# Editing a minibinder against a LAMTOR5 homolog

The target was a homolog of the Ragulator complex protein LAMTOR5 from Homosclerophorida: MEKELERQLDETMSQSGVVGLVCADSKGLCLGARGNGTAYAAAHITTLANKGRELAPYGSDPVIILESPGCNVLIKQQGGITLAVNKIP

The starting binder had 91 residues: KKKILKLIIIGKDFRIIITFYNDDDNDVVFKLLFRGGNRIYDISGKASDFLNKDVKEYFDIDDDKLKILKELIEFFLDADGYYLEIDFDDD

Here is the predicted structure of the unmutated complex.
């Protein structure tokens, strides 16, 4: 499990434009971080993902995008795991 | 200098876009566009007004959804942007 997660995080970091990532469990604890991603963000991305699901219609699995002038953050939650990917736009 | 942060929540048949920026008095202002099912909301105003005043007169929204929207706005106001801003170059 842990080796497979680390491999997937490394694969994600190799994608074009990706400069960082943070992965968190269902309690908002950091499972891993890369690049400019920080463990401090783990609780925040989990909170955002949870609130986004509560706003979404029943049965939706929303994608959350934070857009700013120098970086976009894409947040997705699957199976209680929240992943935030920092990308150059 | 204004900071602009856009929060986009996208799902199947569902989209919310919230844009946060500072006005001339440096107050946080938001613009919210909600499209989902048969519901469309297009709302804007100062975040402090939204949080501190009874806003149900202005839009017909489920109380549970309104609570979550207020929590999101509070989240961004309290965050000061740093934890998600990851040292962006915002010159």

The site combined a target strand, V63 to S68, with a helical face running from A41 to L55. The binder's first strand paired with the target strand through backbone hydrogen bonds, while its second helix lay across target H44, L48, K51 and L55.

All structures and binding effects described here were computed by a prediction model, and none was measured in a laboratory. A script made each design by editing the best one so far, called the template. Edited positions always belong to the binder.

## 1. Y83V/E85G

Y83, in the second helix, rested against target H44, while loop residue E85 had no stable contact. The modelled interface improved, and this design became the template. Neither new residue held a steady contact in this model, so the contacts left the gain unexplained.

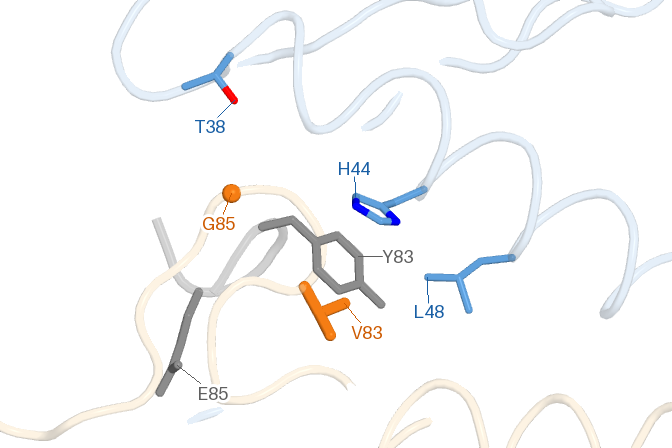
Y83V/E85G near target T38, H44 and L48, with old side chains gray, new ones orange and target residues blue. The close-ups each come from a single predicted structure, whose polar contacts are dashed; only those that persist from model to model count as bonds in the text.

## 2. K3I/L72I

K3, in the first strand, made no lasting contact, and helix residue L72 lay against target K51 and L55. Predicted binding was about the same, and the template stayed. I3 grazed target P69 and I72 kept both partners, suggesting that either aliphatic shape could serve at 72.

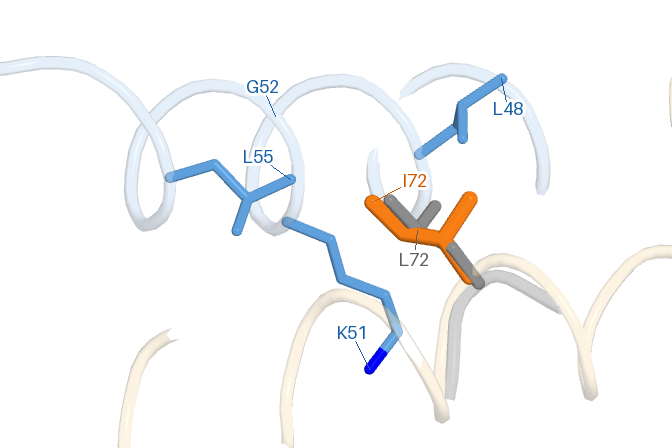
L72I beside target L48, K51, G52 and L55.

## 3. D80K/I86V

Helix residue D80 had no steady partner, and loop residue I86 leaned on target C71. Predicted affinity increased, so both edits were carried forward. K80 remained free of the target, while V86 only brushed target S68, C71 and V73. Either the charge reversal or the smaller loop residue could have helped.

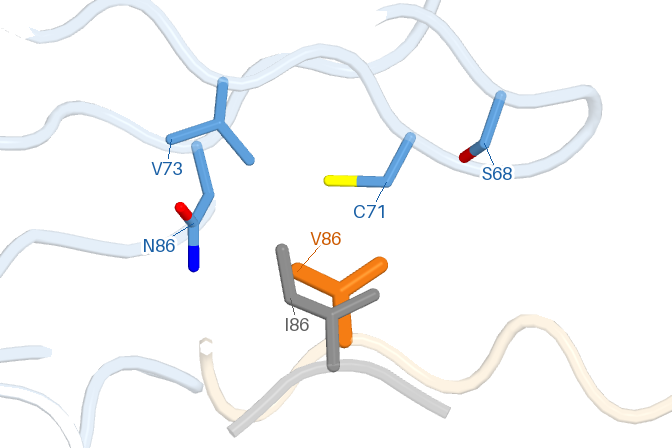
I86V with target S68, C71, V73 and N86.

## 4. I9L/K12P

In the first strand, I9 nestled against target G52, P62 and I64; loop residue K12 skimmed target P57 and S60. The design scored below the template. P12 settled against target S60, but L9 lost target P62, and binder F14 left target L55. Looser hydrophobic packing may have been the cost.

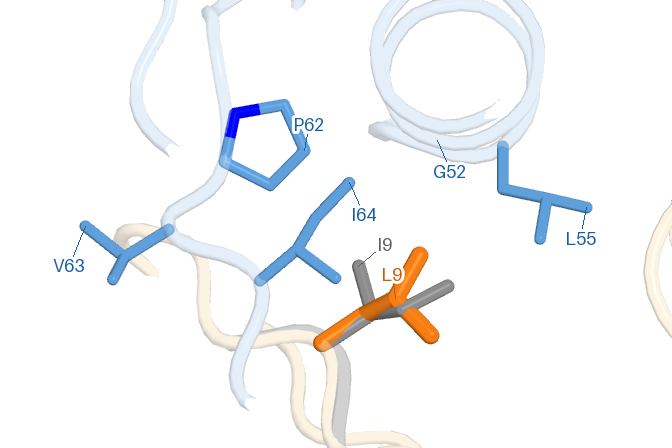
I9L among target G52, L55, P62, V63 and I64.

## 5. I4M

I4, early in the first strand, made glancing contact with target E67, S68 and P69. Predicted affinity was essentially unchanged, and the edit was dropped. Methionine touched the same residues just as lightly, as might be expected at the fringe of an interface.

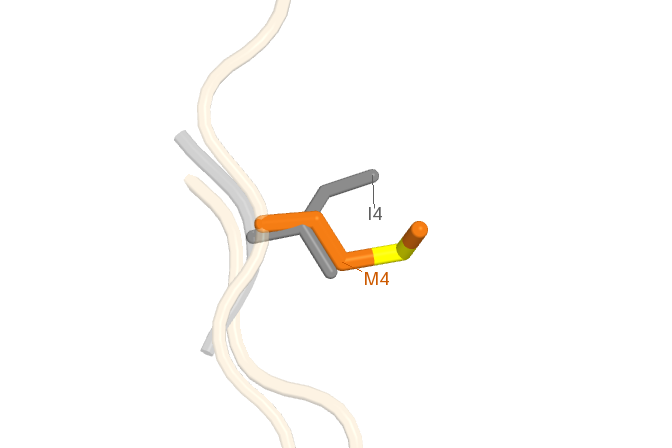
A close-up of I4M in the binder.

## 6. L69K/F76I

In the second helix, L69 met target L55, and F76 met target L48 and L66. The modelled interface deteriorated sharply. The binder shifted: I76 kept only target L48, K69 had no stable partner, and binder K65 lost its hydrogen bonds to the target backbone. A charge facing a leucine was a plausible cause, though the paired edits left that open.

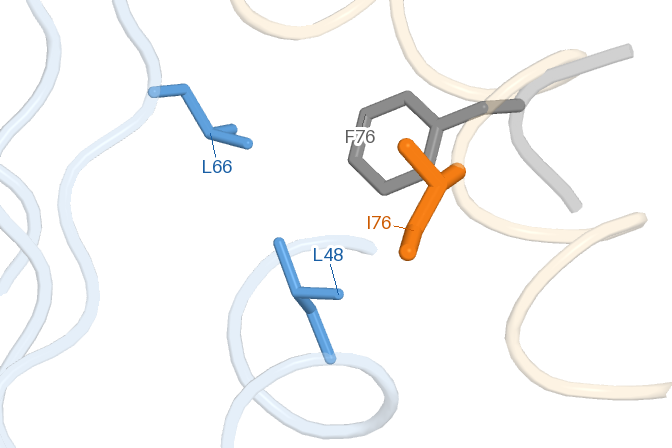
F76I next to target L48 and L66.

## 7. L69M/V83A

L69 sat against target L55, and in the current template V83 reached target H44. Predicted binding was weaker. M69 kept its partner and A83 touched target Y40 and H44, but binder K65 lost its hydrogen bond to the backbone of target L55. Both replacements were nonpolar, so shape or size may have mattered.

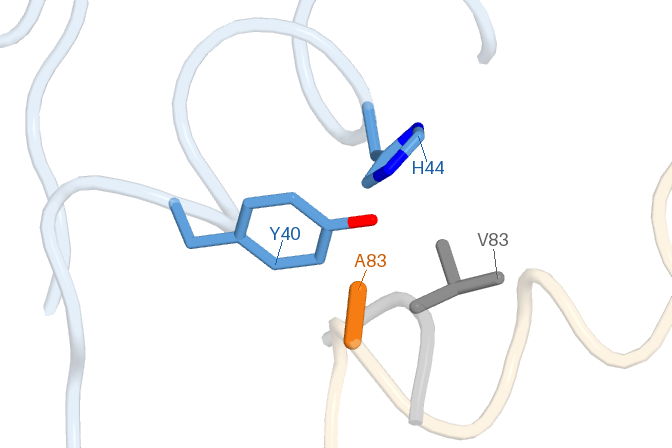
V83A beside target Y40 and H44.

## 8. I9L

This time I9, the neighbor of target G52, P62 and I64, changed alone. Predicted affinity decreased steeply. Leucine again missed target P62, and binder F75 came away from target L48. Isoleucine branches closer to the backbone and favors strands, which probably suited this spot better than its isomer did.

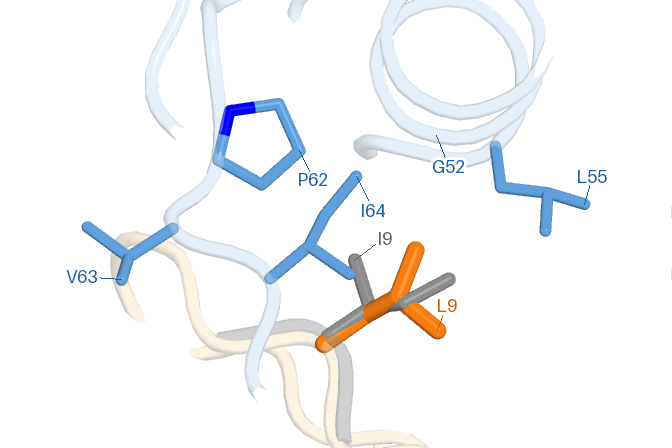
I9L with target G52, L55, P62, V63 and I64.

## 9. F14W

F14, in the second strand, covered target L55, A56 and P57, where the helix gives way to a loop. The design was predicted to bind more weakly. Tryptophan kept the loop contacts but traded target L55 for P62, suggesting that the larger ring fitted less well against the helix end.

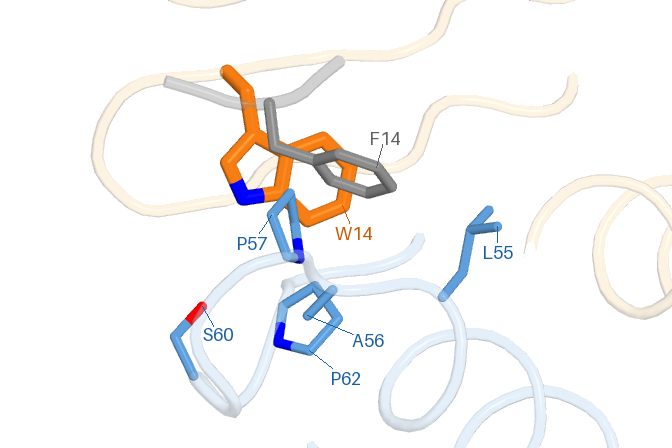
F14W near target L55, A56, P57, S60 and P62.

## 10. I8D/L72Y

I8 paired with the backbone of target I65 and laid its side chain on target I65 and E67; L72 contacted target K51. The result scored far below the template. D8 kept only the backbone bond. Y72 spread over target L48, K51, G52 and L55, hydrogen bonding to the L48 backbone. Lost strand packing or crowding by tyrosine may have outweighed those additions.

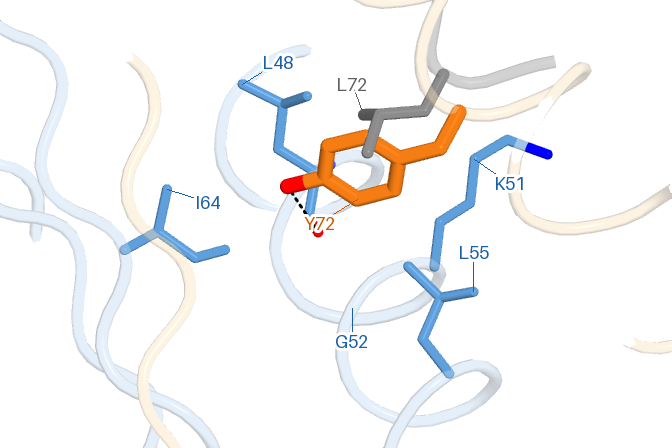
L72Y among target L48, K51, G52, L55 and I64.

## 11. F76V

The ring of F76 pressed on target L48 and L66. With valine there, the binder was predicted to bind more tightly, and it became the template. V76 only grazed those leucines, but binder F75 gained target T47, and binder A79 and Y82 reached target H44. Removing bulk may have let the helix seat better.

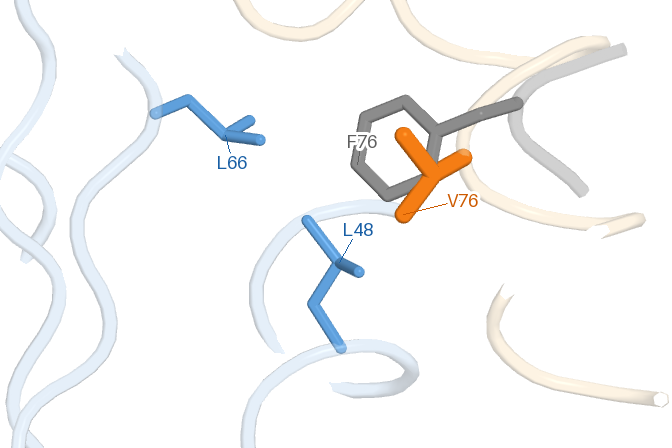
F76V facing target L48 and L66.

## 12. K3V/L84I

K3 lacked a steady partner, while L84, at the end of the second helix, rested on target S68 and V73. The modelled interface deteriorated. V3 brushed target P69, and I84 moved to target H44, which binder A79 no longer touched. The helix end may have lost a useful anchor.

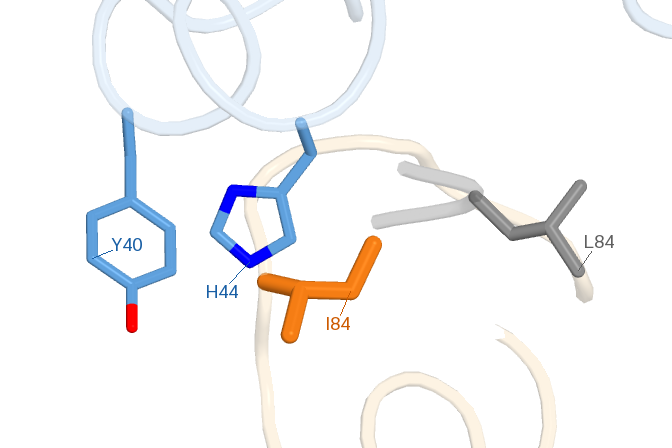
L84I near target Y40 and H44, with the old binder overlaid on the new pose.

## 13. Y41I/L84I

Y41, in the fourth strand, had no lasting target contact, and L84 lay on target S68 and V73. Predicted binding was much weaker. I41 stayed off the target, I84 met target L66 and V73, and binder F14 lost target L55. The shared L84I edit was a suspect, but it was never tried alone, and Y41I might have disturbed the binder's fold.

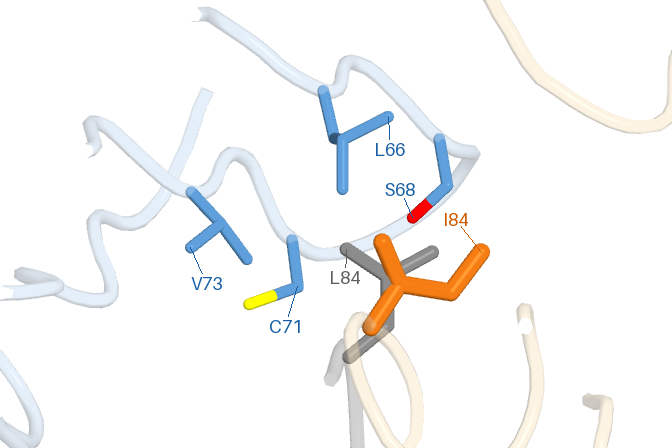
L84I with target L66, S68, C71 and V73.

## 14. E71Y

Helix residue E71 formed a salt bridge with target K51. Predicted affinity decreased greatly. Tyrosine lay against target T47 and K51, while binder K12 and K65 lost hydrogen bonds to target S60 and A56, respectively. A neutral ring apparently could not replace the charge pairing.

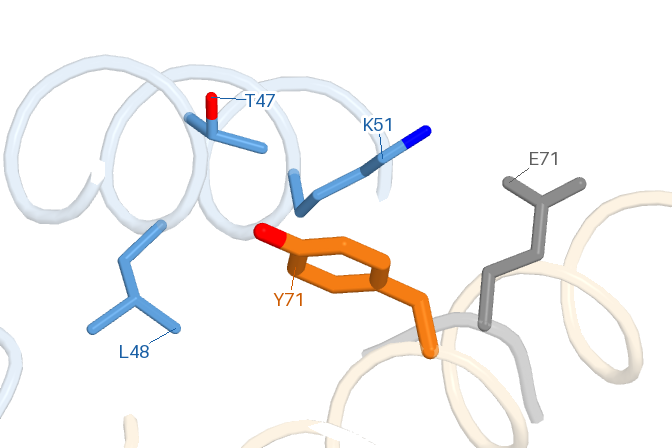
E71Y beside target T47, L48 and K51.

## 15. L69E

L69 made a hydrophobic contact with target L55. This design was predicted to bind far more weakly. Glutamate found no stable partner, the binder shifted, and binder K65 lost contacts with target E54 and L55. Together with design 6, this suggested that neither charge suited position 69.

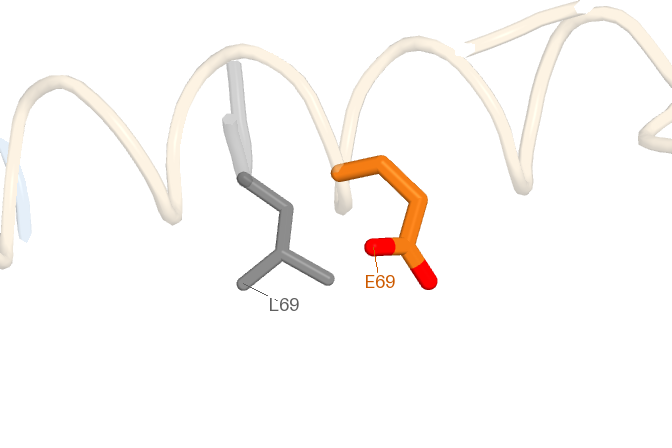
L69E, with the old binder superimposed on the new pose.

## 16. L7F/G11A

In the first strand, L7 touched target L66, and G11 lightly met target S60 and P62. The design scored about level with the template and was not kept. F7 added target I64 and A11 rested on target P62, but binder I9 lost those same partners. Packing seemed to have been merely redistributed.

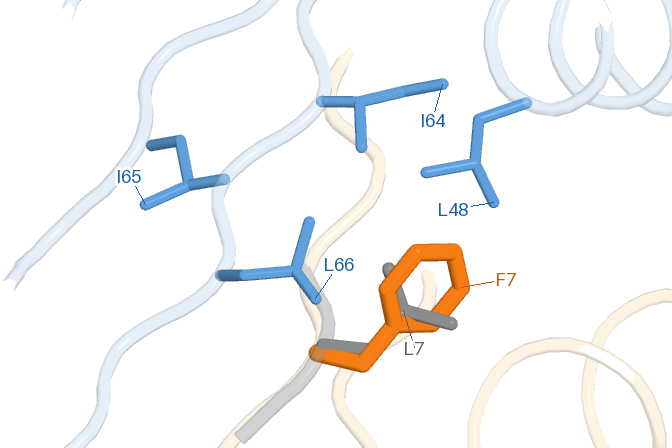
L7F near target L48, I64, I65 and L66.

## 17. Y82N/V83P

Late in the second helix, Y82 contacted target H44, and V83 now reached target H44, L48 and L66. The modelled interface deteriorated severely. N82 had no steady contact, and P83 kept only target H44. Both edits gave up packing, and proline, which cannot donate a backbone hydrogen bond, may also have distorted the helix.

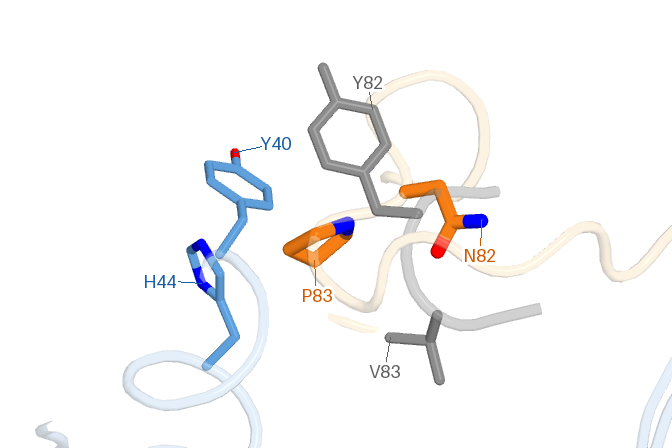
Y82N/V83P near target Y40 and H44, with the old binder overlaid on the new pose.

## The resulting binder

Design 11 was the best overall, carrying F76V/D80K/Y83V/E85G/I86V. It scored far above the starting binder, and its interface was predicted with confidence.

Its sequence was: KKKILKLIIIGKDFRIIITFYNDDDNDVVFKLLFRGGNRIYDISGKASDFLNKDVKEYFDIDDDKLKILKELIEFVLDAKGYVLGVDFDDD

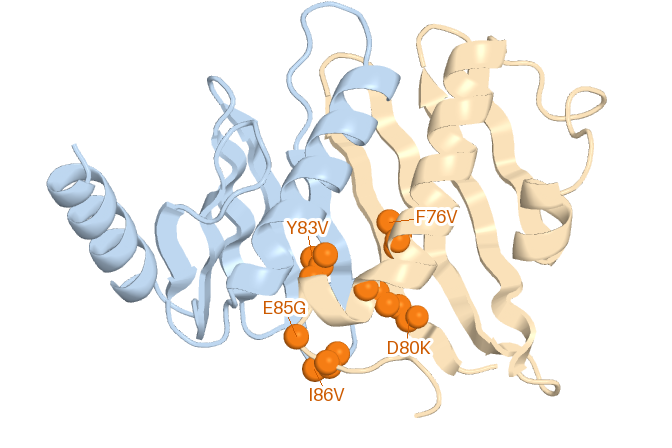
The final complex, with the target pale blue, the binder pale orange and side chains that differ from the start as orange spheres.

## What this target wants

The predictions favored a binder strand whose residues 6, 8 and 10 paired with the backbone of target E67, I65 and V63. Along it, they preferred isoleucine to leucine at 9, against target G52, P62 and I64.

Around target L55, they favored hydrophobic cover from binder F14, I68 and L69, with binder K65 hydrogen bonding to the nearby target backbone and an acidic residue at 71 facing target K51. Further along the helix, a small valine at 76 did better than phenylalanine. In that arrangement, binder F75, A79, Y82 and V83 gathered around target H44, and binder L84 rested on target S68 and V73.

The clearest things to avoid were leucine at 9, tryptophan at 14, a charge at 69 and loss of the salt bridge at 71. Aspartate at 8, tyrosine at 72, proline at 83 and isoleucine at 84 also looked unfavorable, although each appeared only alongside another edit.